The target is the bacterial indolepyruvate oxidoreductase subunit beta, or possibly one domain of it: MSETTNMMLVGVGGQGTILASRVAAQLLLDAGFDVKMSEVHGMAQRGGSVTTHVRYGERVAAPTISPGQADFILAFECMEAARYAHFLKDGGAIVANTRRIPSLPILIGREAYPDDIPERMSARGIDVRWLDASGIATGLGNTRVENIVMLGAFSSVLPFQEDAWRQALGAVIPAKHLELNLAAFAAGRELTQR

The starting binder is a nanobody (VHH): QVQLVESGGGLVQAGGSLRLSCAASGSTFRIVFMGWYRQAPGKQREVVATSFSSGITYYADSVKGRFTISRDNDKNTVDLQMNNLKPEDTADYYCRAGYEDRLGIQDGYWGQGTQVTVSS

Folding the sequences together gives this model.
Amino acid sequence: MSETTNMMLVGVGGQGTILASRVAAQLLLDAGFDVKMSEVHGMAQRGGSVTTHVRYGERVAAPTISPGQADFILAFECMEAARYAHFLKDGGAIVANTRRIPSLPILIGREAYPDDIPERMSARGIDVRWLDASGIATGLGNTRVENIVMLGAFSSVLPFQEDAWRQALGAVIPAKHLELNLAAFAAGRELTQR
Amino acid sequence: QVQLVESGGGLVQAGGSLRLSCAASGSTFRIVFMGWYRQAPGKQREVVATSFSSGITYYADSVKGRFTISRDNDKNTVDLQMNNLKPEDTADYYCRAGYEDRLGIQDGYWGQGTQVTVSS
């Protein structure tokens, strides 16, 4: 029988995590799954963490994921990948952006942004695929599609063909922005395809 | 380390053409894009054109129809054919390459630049 798959999208406010989660949810609904989604906003003093829990399967009872139960994590910000890594189940995977968005304490000099997060996570045996989505979005001429680059890279951990993802993007993204977002998605997906 | 070497810059009359070339050399990971940026005096560096390994290309609006980016995967080179040059195309032109290693961490590389001057 089918099992529930648990995905988390984590980042900082303003990074478009909600849009990315809505595209993913649309894909899953189009594929015929029961989908439950919960959006959680972090404490203001921690730079406005935003998490989205997306659960899908044949029947899903509750929208939230318990620690240790995430099959996959999509992280839009480097420190947020580390912050939520304890949600990942054994054998789960993280796709993470190298983007660093300092919190207020870091910006005013009271704390430092750790410079060794990828190394620490690798030393713990956590399966993380890192990419510089900011650089890719800049190379497409529009930094606002960084989230869709990340969604494209993430899409490879799920068993759906690119055409299904393109249809979901078409249903969610306004037509005037669709061509750029499709290009951003494709650029990200290529980085993680085998 | 990947090294990027630009060539082909110079002085040209308005309406003329130049072809810039950039070669990537050294130990390489998977190169995911190569492209051209430019910086005019007193301005911020801007993307001109990018060629992604997927086949996706991007052109800035100011150069569409006049510039063509092309990539040679066998030689790890990217060229920028610049036609119908205008004085406002005068800038330092920089090659950029992005790559991905097996750990997923990406470092972008920049060339040293080549000067293009378009006289009226």

The site comprises a target strand, V128 to L131, the adjoining D132, and helical surfaces around P118, G135 to L140, and A186 to L191. In the starting design, CDR2 lies against target I136, G139, L140 and E190, CDR1 meets L191, framework Y37 meets T138, and CDR3 reaches R129 and W130. Numbering is sequential along each chain and follows no antibody scheme.

All structures and effects described here are model predictions, untested by experiment. Each mutant is compared with the baseline, the best design up to that point.

## Q106D

Binder Q106, in CDR3, only grazes target L131, D132 and L191. Changing it to aspartate weakens predicted binding, and the starting design remains the baseline. The mutant has no reliable pose, though repulsion between the new carboxylate and target D132 is a plausible cause.

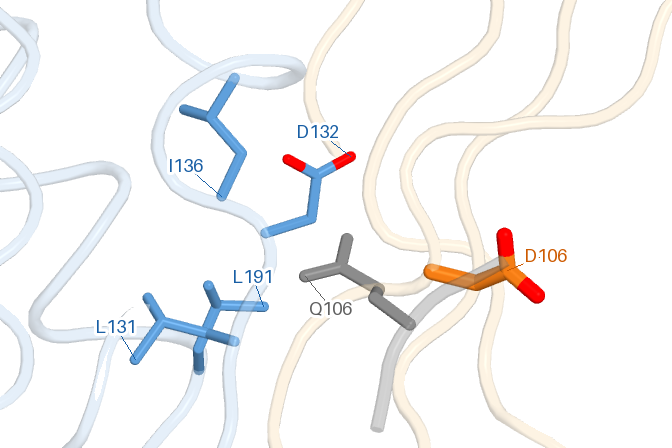
Q106D is laid onto the baseline pose, with the old side chain gray, the new one orange, and target L131, D132, I136 and L191 blue. Here and below, any dashes link polar atoms that lie close in one sampled model; the discussion ignores those that don't recur across predictions.

## G104Y

This mutation puts a tyrosine at CDR3 G104, which lightly touches target R129, W130 and L131. The mutant ranks lower and is dropped. It cannot be placed with confidence; a bulky ring may crowd the strand or restrict a turn that glycine allows.

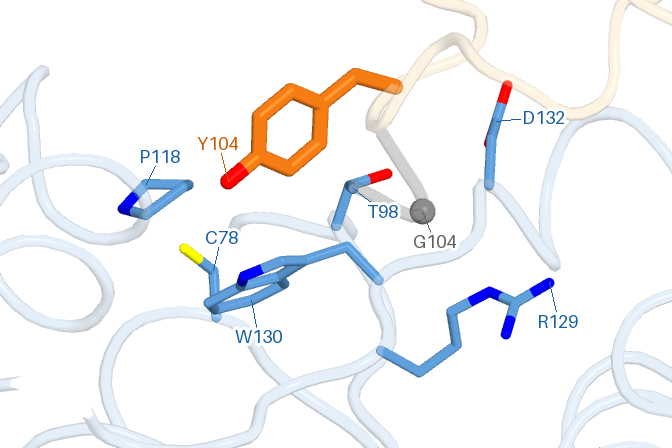
G104Y is overlaid on the baseline pose near target P118, R129, W130 and D132.

## S54G

In CDR2, S54 rests against target E190 and hydrogen-bonds to it through its own backbone. With glycine here, predicted binding is stronger, and S54G enters the baseline. G54 scarcely contacts E190, and binder S53 loses its hydrogen bond to that residue, so the contacts do not explain the gain. Glycine may let the loop turn with less strain.

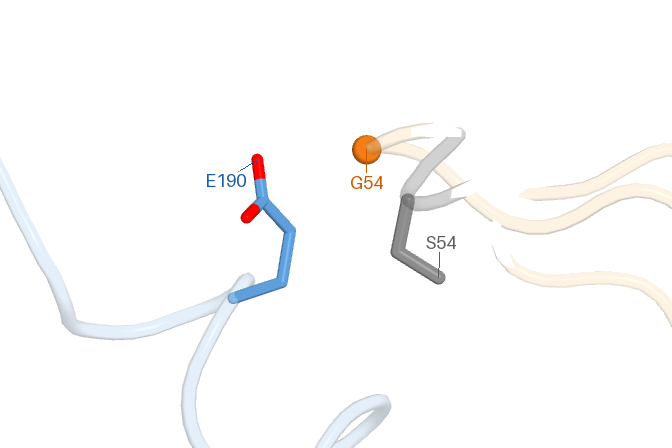
S54G is shown beside target E190.

## R96S

Serine replaces R96, a CDR3 residue in marginal contact with target T138. The mutant ranks far lower, so arginine stays. No dependable pose emerges. The loss is out of proportion to so light a contact, suggesting that arginine may help support the binder's own loops.

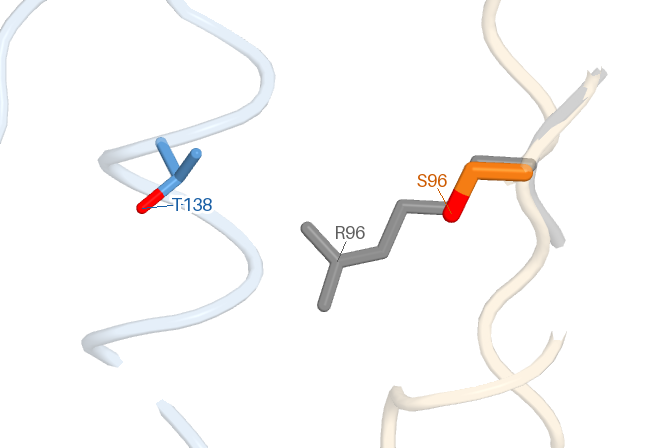
R96S is laid onto the baseline pose next to target T138.

## F33Y

F33Y adds a hydroxyl to a CDR1 ring that lies against target I136. This mutant ranks higher and becomes the baseline, retaining S54G. Y33 contacts target G135 as well as I136, and fuller coverage of the helix may help. The gain comes even though binder D107 moves close to the similarly charged target D132.

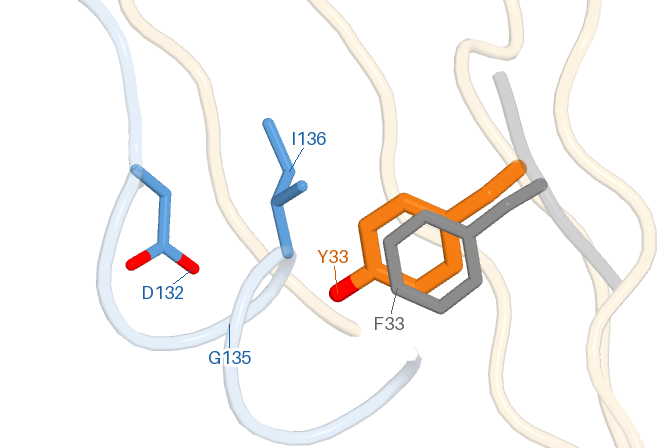
F33Y appears with target D132, G135 and I136.

## I105Y

CDR3 I105, which contacts target P118 and W130, is changed to tyrosine. Predicted binding is much weaker, and isoleucine is retained. Y105 keeps both contacts and adds target T98, so lost contact is not the explanation. The larger, more polar side chain may fit poorly beside the strand.

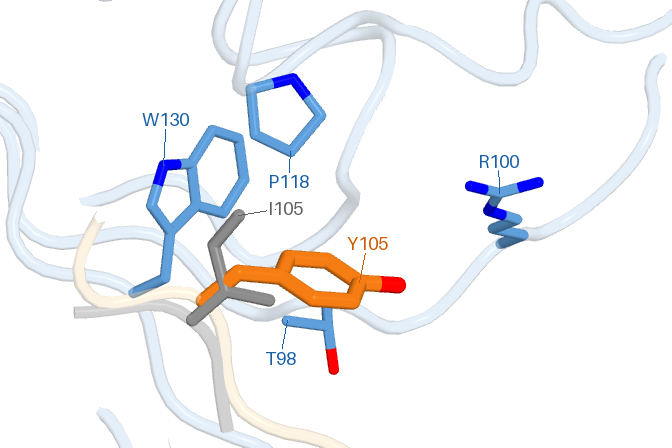
I105Y is shown among target T98, R100, P118 and W130.

## Q106N

In the present baseline, binder Q106 lies against target L131 and D132 and hydrogen-bonds to the D132 backbone. Shortening it to asparagine leaves the ranking essentially unchanged, and the baseline keeps glutamine. N106 makes no persistent target contact, while binder D107 settles against D132. The glutamine contacts therefore seem dispensable, or easily offset.

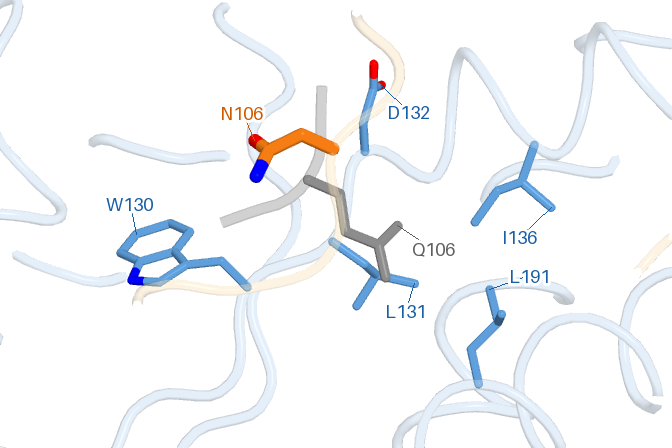
Q106N is drawn with target W130, L131, D132, I136 and L191.

## Y58L

Leucine replaces Y58, whose ring in CDR2 covers target L140 and G141. The mutant falls far down the ranking and is discarded. Its pose is uncertain. A flat ring probably suits the exposed backbone around a glycine better than a shorter, branched side chain does.

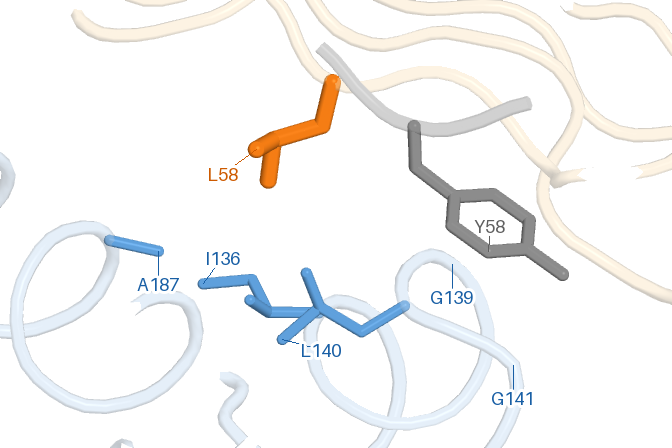
Y58L is superimposed on the baseline pose near target G139, L140 and G141.

## R96Y

Binder R96, now just brushing target D132, is changed to tyrosine. Predicted binding is far weaker, and the baseline stands. Y96 grazes target G139, binder Y33 gains a hydrogen bond to target D132, and binder D107 is no longer close to that charge. These apparently helpful changes do not explain the loss. Since both serine and tyrosine fare badly, arginine's charge or long reach probably matters.

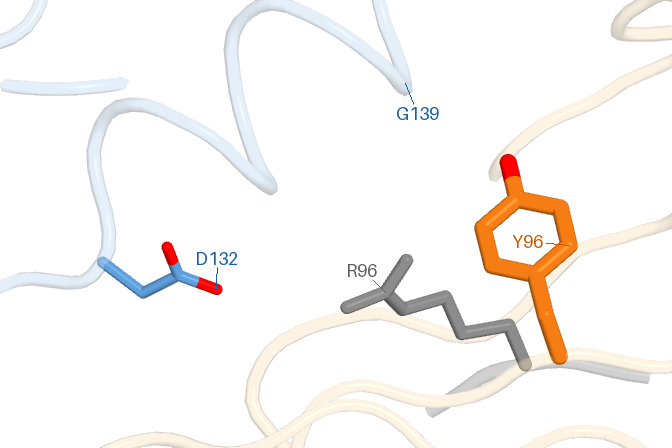
R96Y is shown with target D132 and G139.

## I56R

This mutation introduces arginine at CDR2 I56, which sits on target A186 and A187. The mutant ranks lower and is not kept. R56 trades those contacts for a salt bridge with target E190, and the close approach of binder D107 to target D132 disappears. An exposed ion pair competes with water and may not repay the lost nonpolar packing.

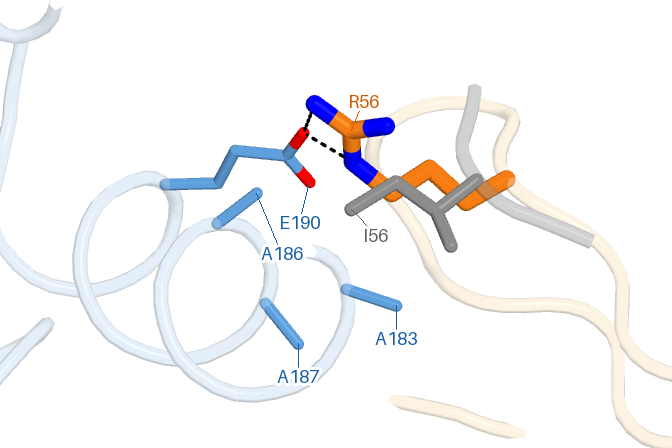
I56R appears alongside target A183, A186, A187 and E190.

## V32N

V32 in CDR1 contacts target L191. With asparagine in its place, predicted binding is weaker, so valine remains. N32 still reaches L191, but a polar amide is probably a poorer partner for leucine, which cannot replace the hydrogen bonds the amide makes with water.

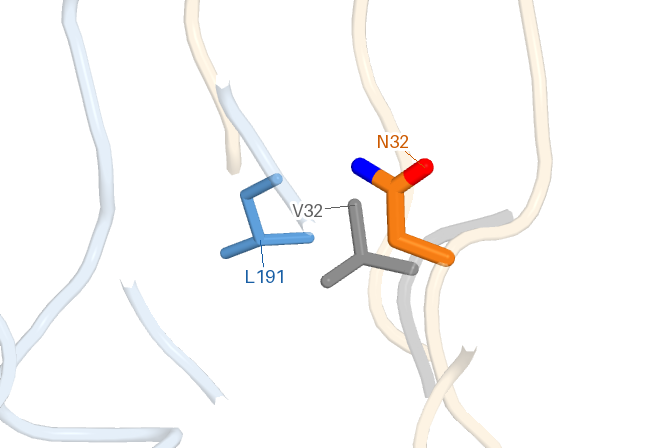
V32N is shown next to target L191.

## G104Y with S54G and F33Y

Tyrosine is tried again at binder G104, which now makes only faint contact with target W130. The mutant ranks lower, and glycine is kept. Y104 packs against W130, and binder R30 gains a salt bridge with target E190. A loss despite these additions suggests that the loop benefits from glycine's small size or flexibility.

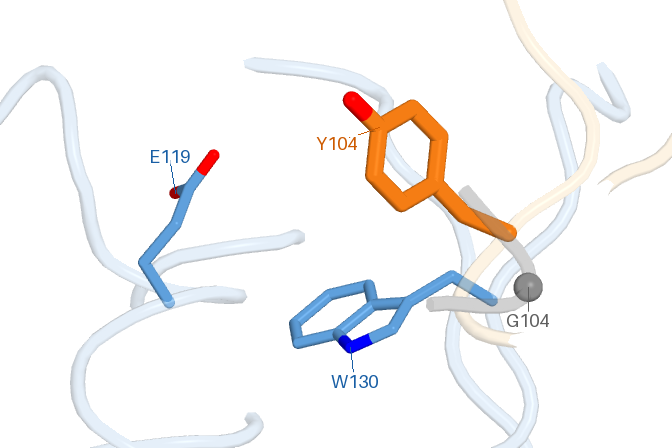
G104Y is drawn with target E119 and W130.

## Y33N

Asparagine replaces binder Y33, which covers target G135 and I136. Predicted binding weakens sharply, and the mutation is rejected. N33 retains only a glancing contact with I136. The short amide apparently cannot supply the broad surface that a ring presents to this helix.

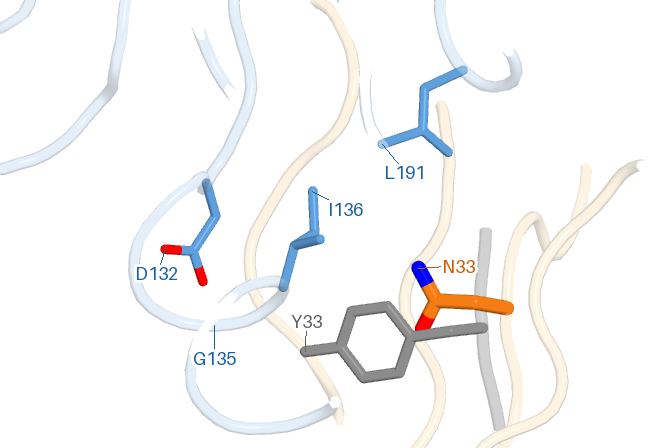
Y33N is shown with target D132, G135, I136 and L191.

## Q106M

Binder Q106, which contacts target L131 and D132 and bonds to the D132 backbone, is changed to methionine. The mutant ranks higher, and Q106M joins S54G and F33Y in the baseline. M106 lies against target W130 instead. Elsewhere, binder Y37 gains a hydrogen bond to the backbone of target G139, and the binder G55 backbone gains one to target E190. A flexible, nonpolar side chain likely suits the tryptophan ring better than glutamine, asparagine or aspartate, although the distant bonds may also contribute.

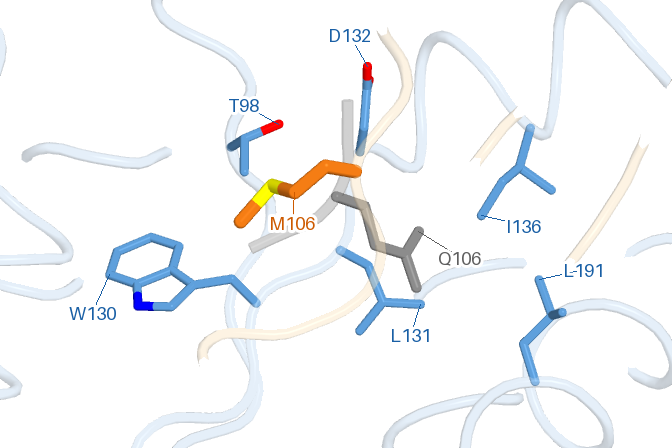
Q106M appears among target T98, W130, L131 and D132.

## L103W

Tryptophan replaces CDR3 L103, which touches target P118 and shares a backbone hydrogen bond with target W130. Predicted binding is much weaker, leaving the baseline unchanged. The mutant has no trustworthy pose. The large ring may not fit near P118 without pulling the loop off the strand.

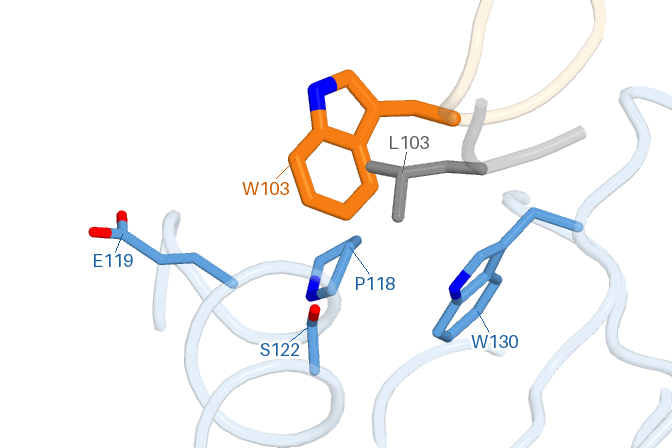
L103W is shown with target P118, E119, S122 and W130.

## Y33F

Binder Y33, now resting on target I136, is returned to phenylalanine. The mutant ranks far lower, so tyrosine stays. F33 still contacts I136, but the backbones of binder G54 and G55 lose their hydrogen bonds to target E190. The hydroxyl may act indirectly by helping position CDR2, consistent with the earlier gain from F33Y.

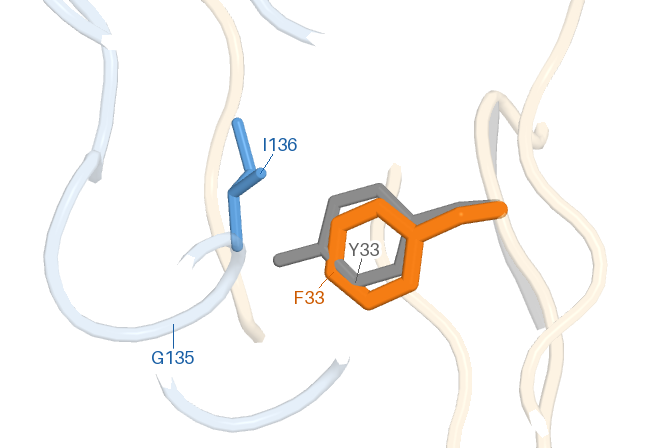
Y33F is drawn beside target G135 and I136.

## I105Y with Q106M in the baseline

Binder I105 now contacts target L131 and L191, and its backbone pairs with those of target W130 and D132. Substituting tyrosine again makes predicted binding far weaker, and the mutation is dropped. This time no reliable pose is found. Both results suggest that the position suits a compact aliphatic side chain better than a long aromatic one.

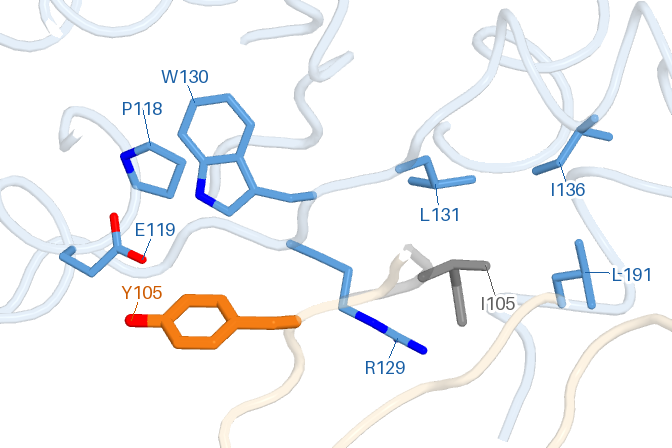
I105Y is laid onto the baseline pose near target W130, L131, I136 and L191.

## The final design and what the target favors

The best design carries S54G, F33Y and Q106M, ranks far higher than the start, and has a confidently predicted interface. Its sequence is: QVQLVESGGGLVQAGGSLRLSCAASGSTFRIVYMGWYRQAPGKQREVVATSFSGGITYYADSVKGRFTISRDNDKNTVDLQMNNLKPEDTADYYCRAGYEDRLGIMDGYWGQGTQVTVSS

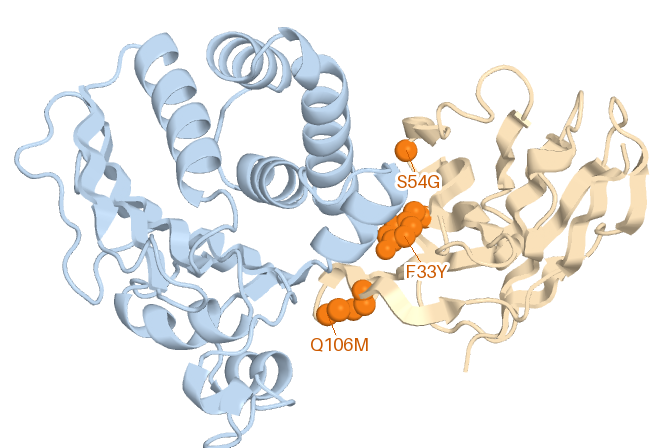
The final complex is shown with the target pale blue, the binder pale orange, and the side chains that differ from the start as orange spheres.

Along the target strand, the predictions favor a CDR3 that pairs backbone to backbone with W130 and D132 through binder L103 and I105. They favor moderately sized aliphatic side chains at those positions, glycine between them, and methionine at 106 against target W130. Binder E100 forms a salt bridge with target R129 and binder R102 a hydrogen bond with target S122, though neither is tested by mutation.

On the helices, the predictions favor tyrosine at binder 33 against target I136, tyrosine at 58 over target L140 and G141, and arginine at 96 beside target G135. Nonpolar binder V32 and I56 suit target L191 and A186, respectively. Glycine is preferred to serine at binder 54, in a turn whose backbone bonds to target E190. Binder Y37, V47, T50 and F52 complete this surface but are not varied.

The predictions disfavor bulky aromatics at binder 103 to 105, aspartate at 106, the polar or charged replacements tried at 32 and 56, and loss of either tyrosine ring, the Y33 hydroxyl or R96. Added contacts alone are a poor guide, since several mutants gain a salt bridge, a hydrogen bond or extra packing and still rank lower.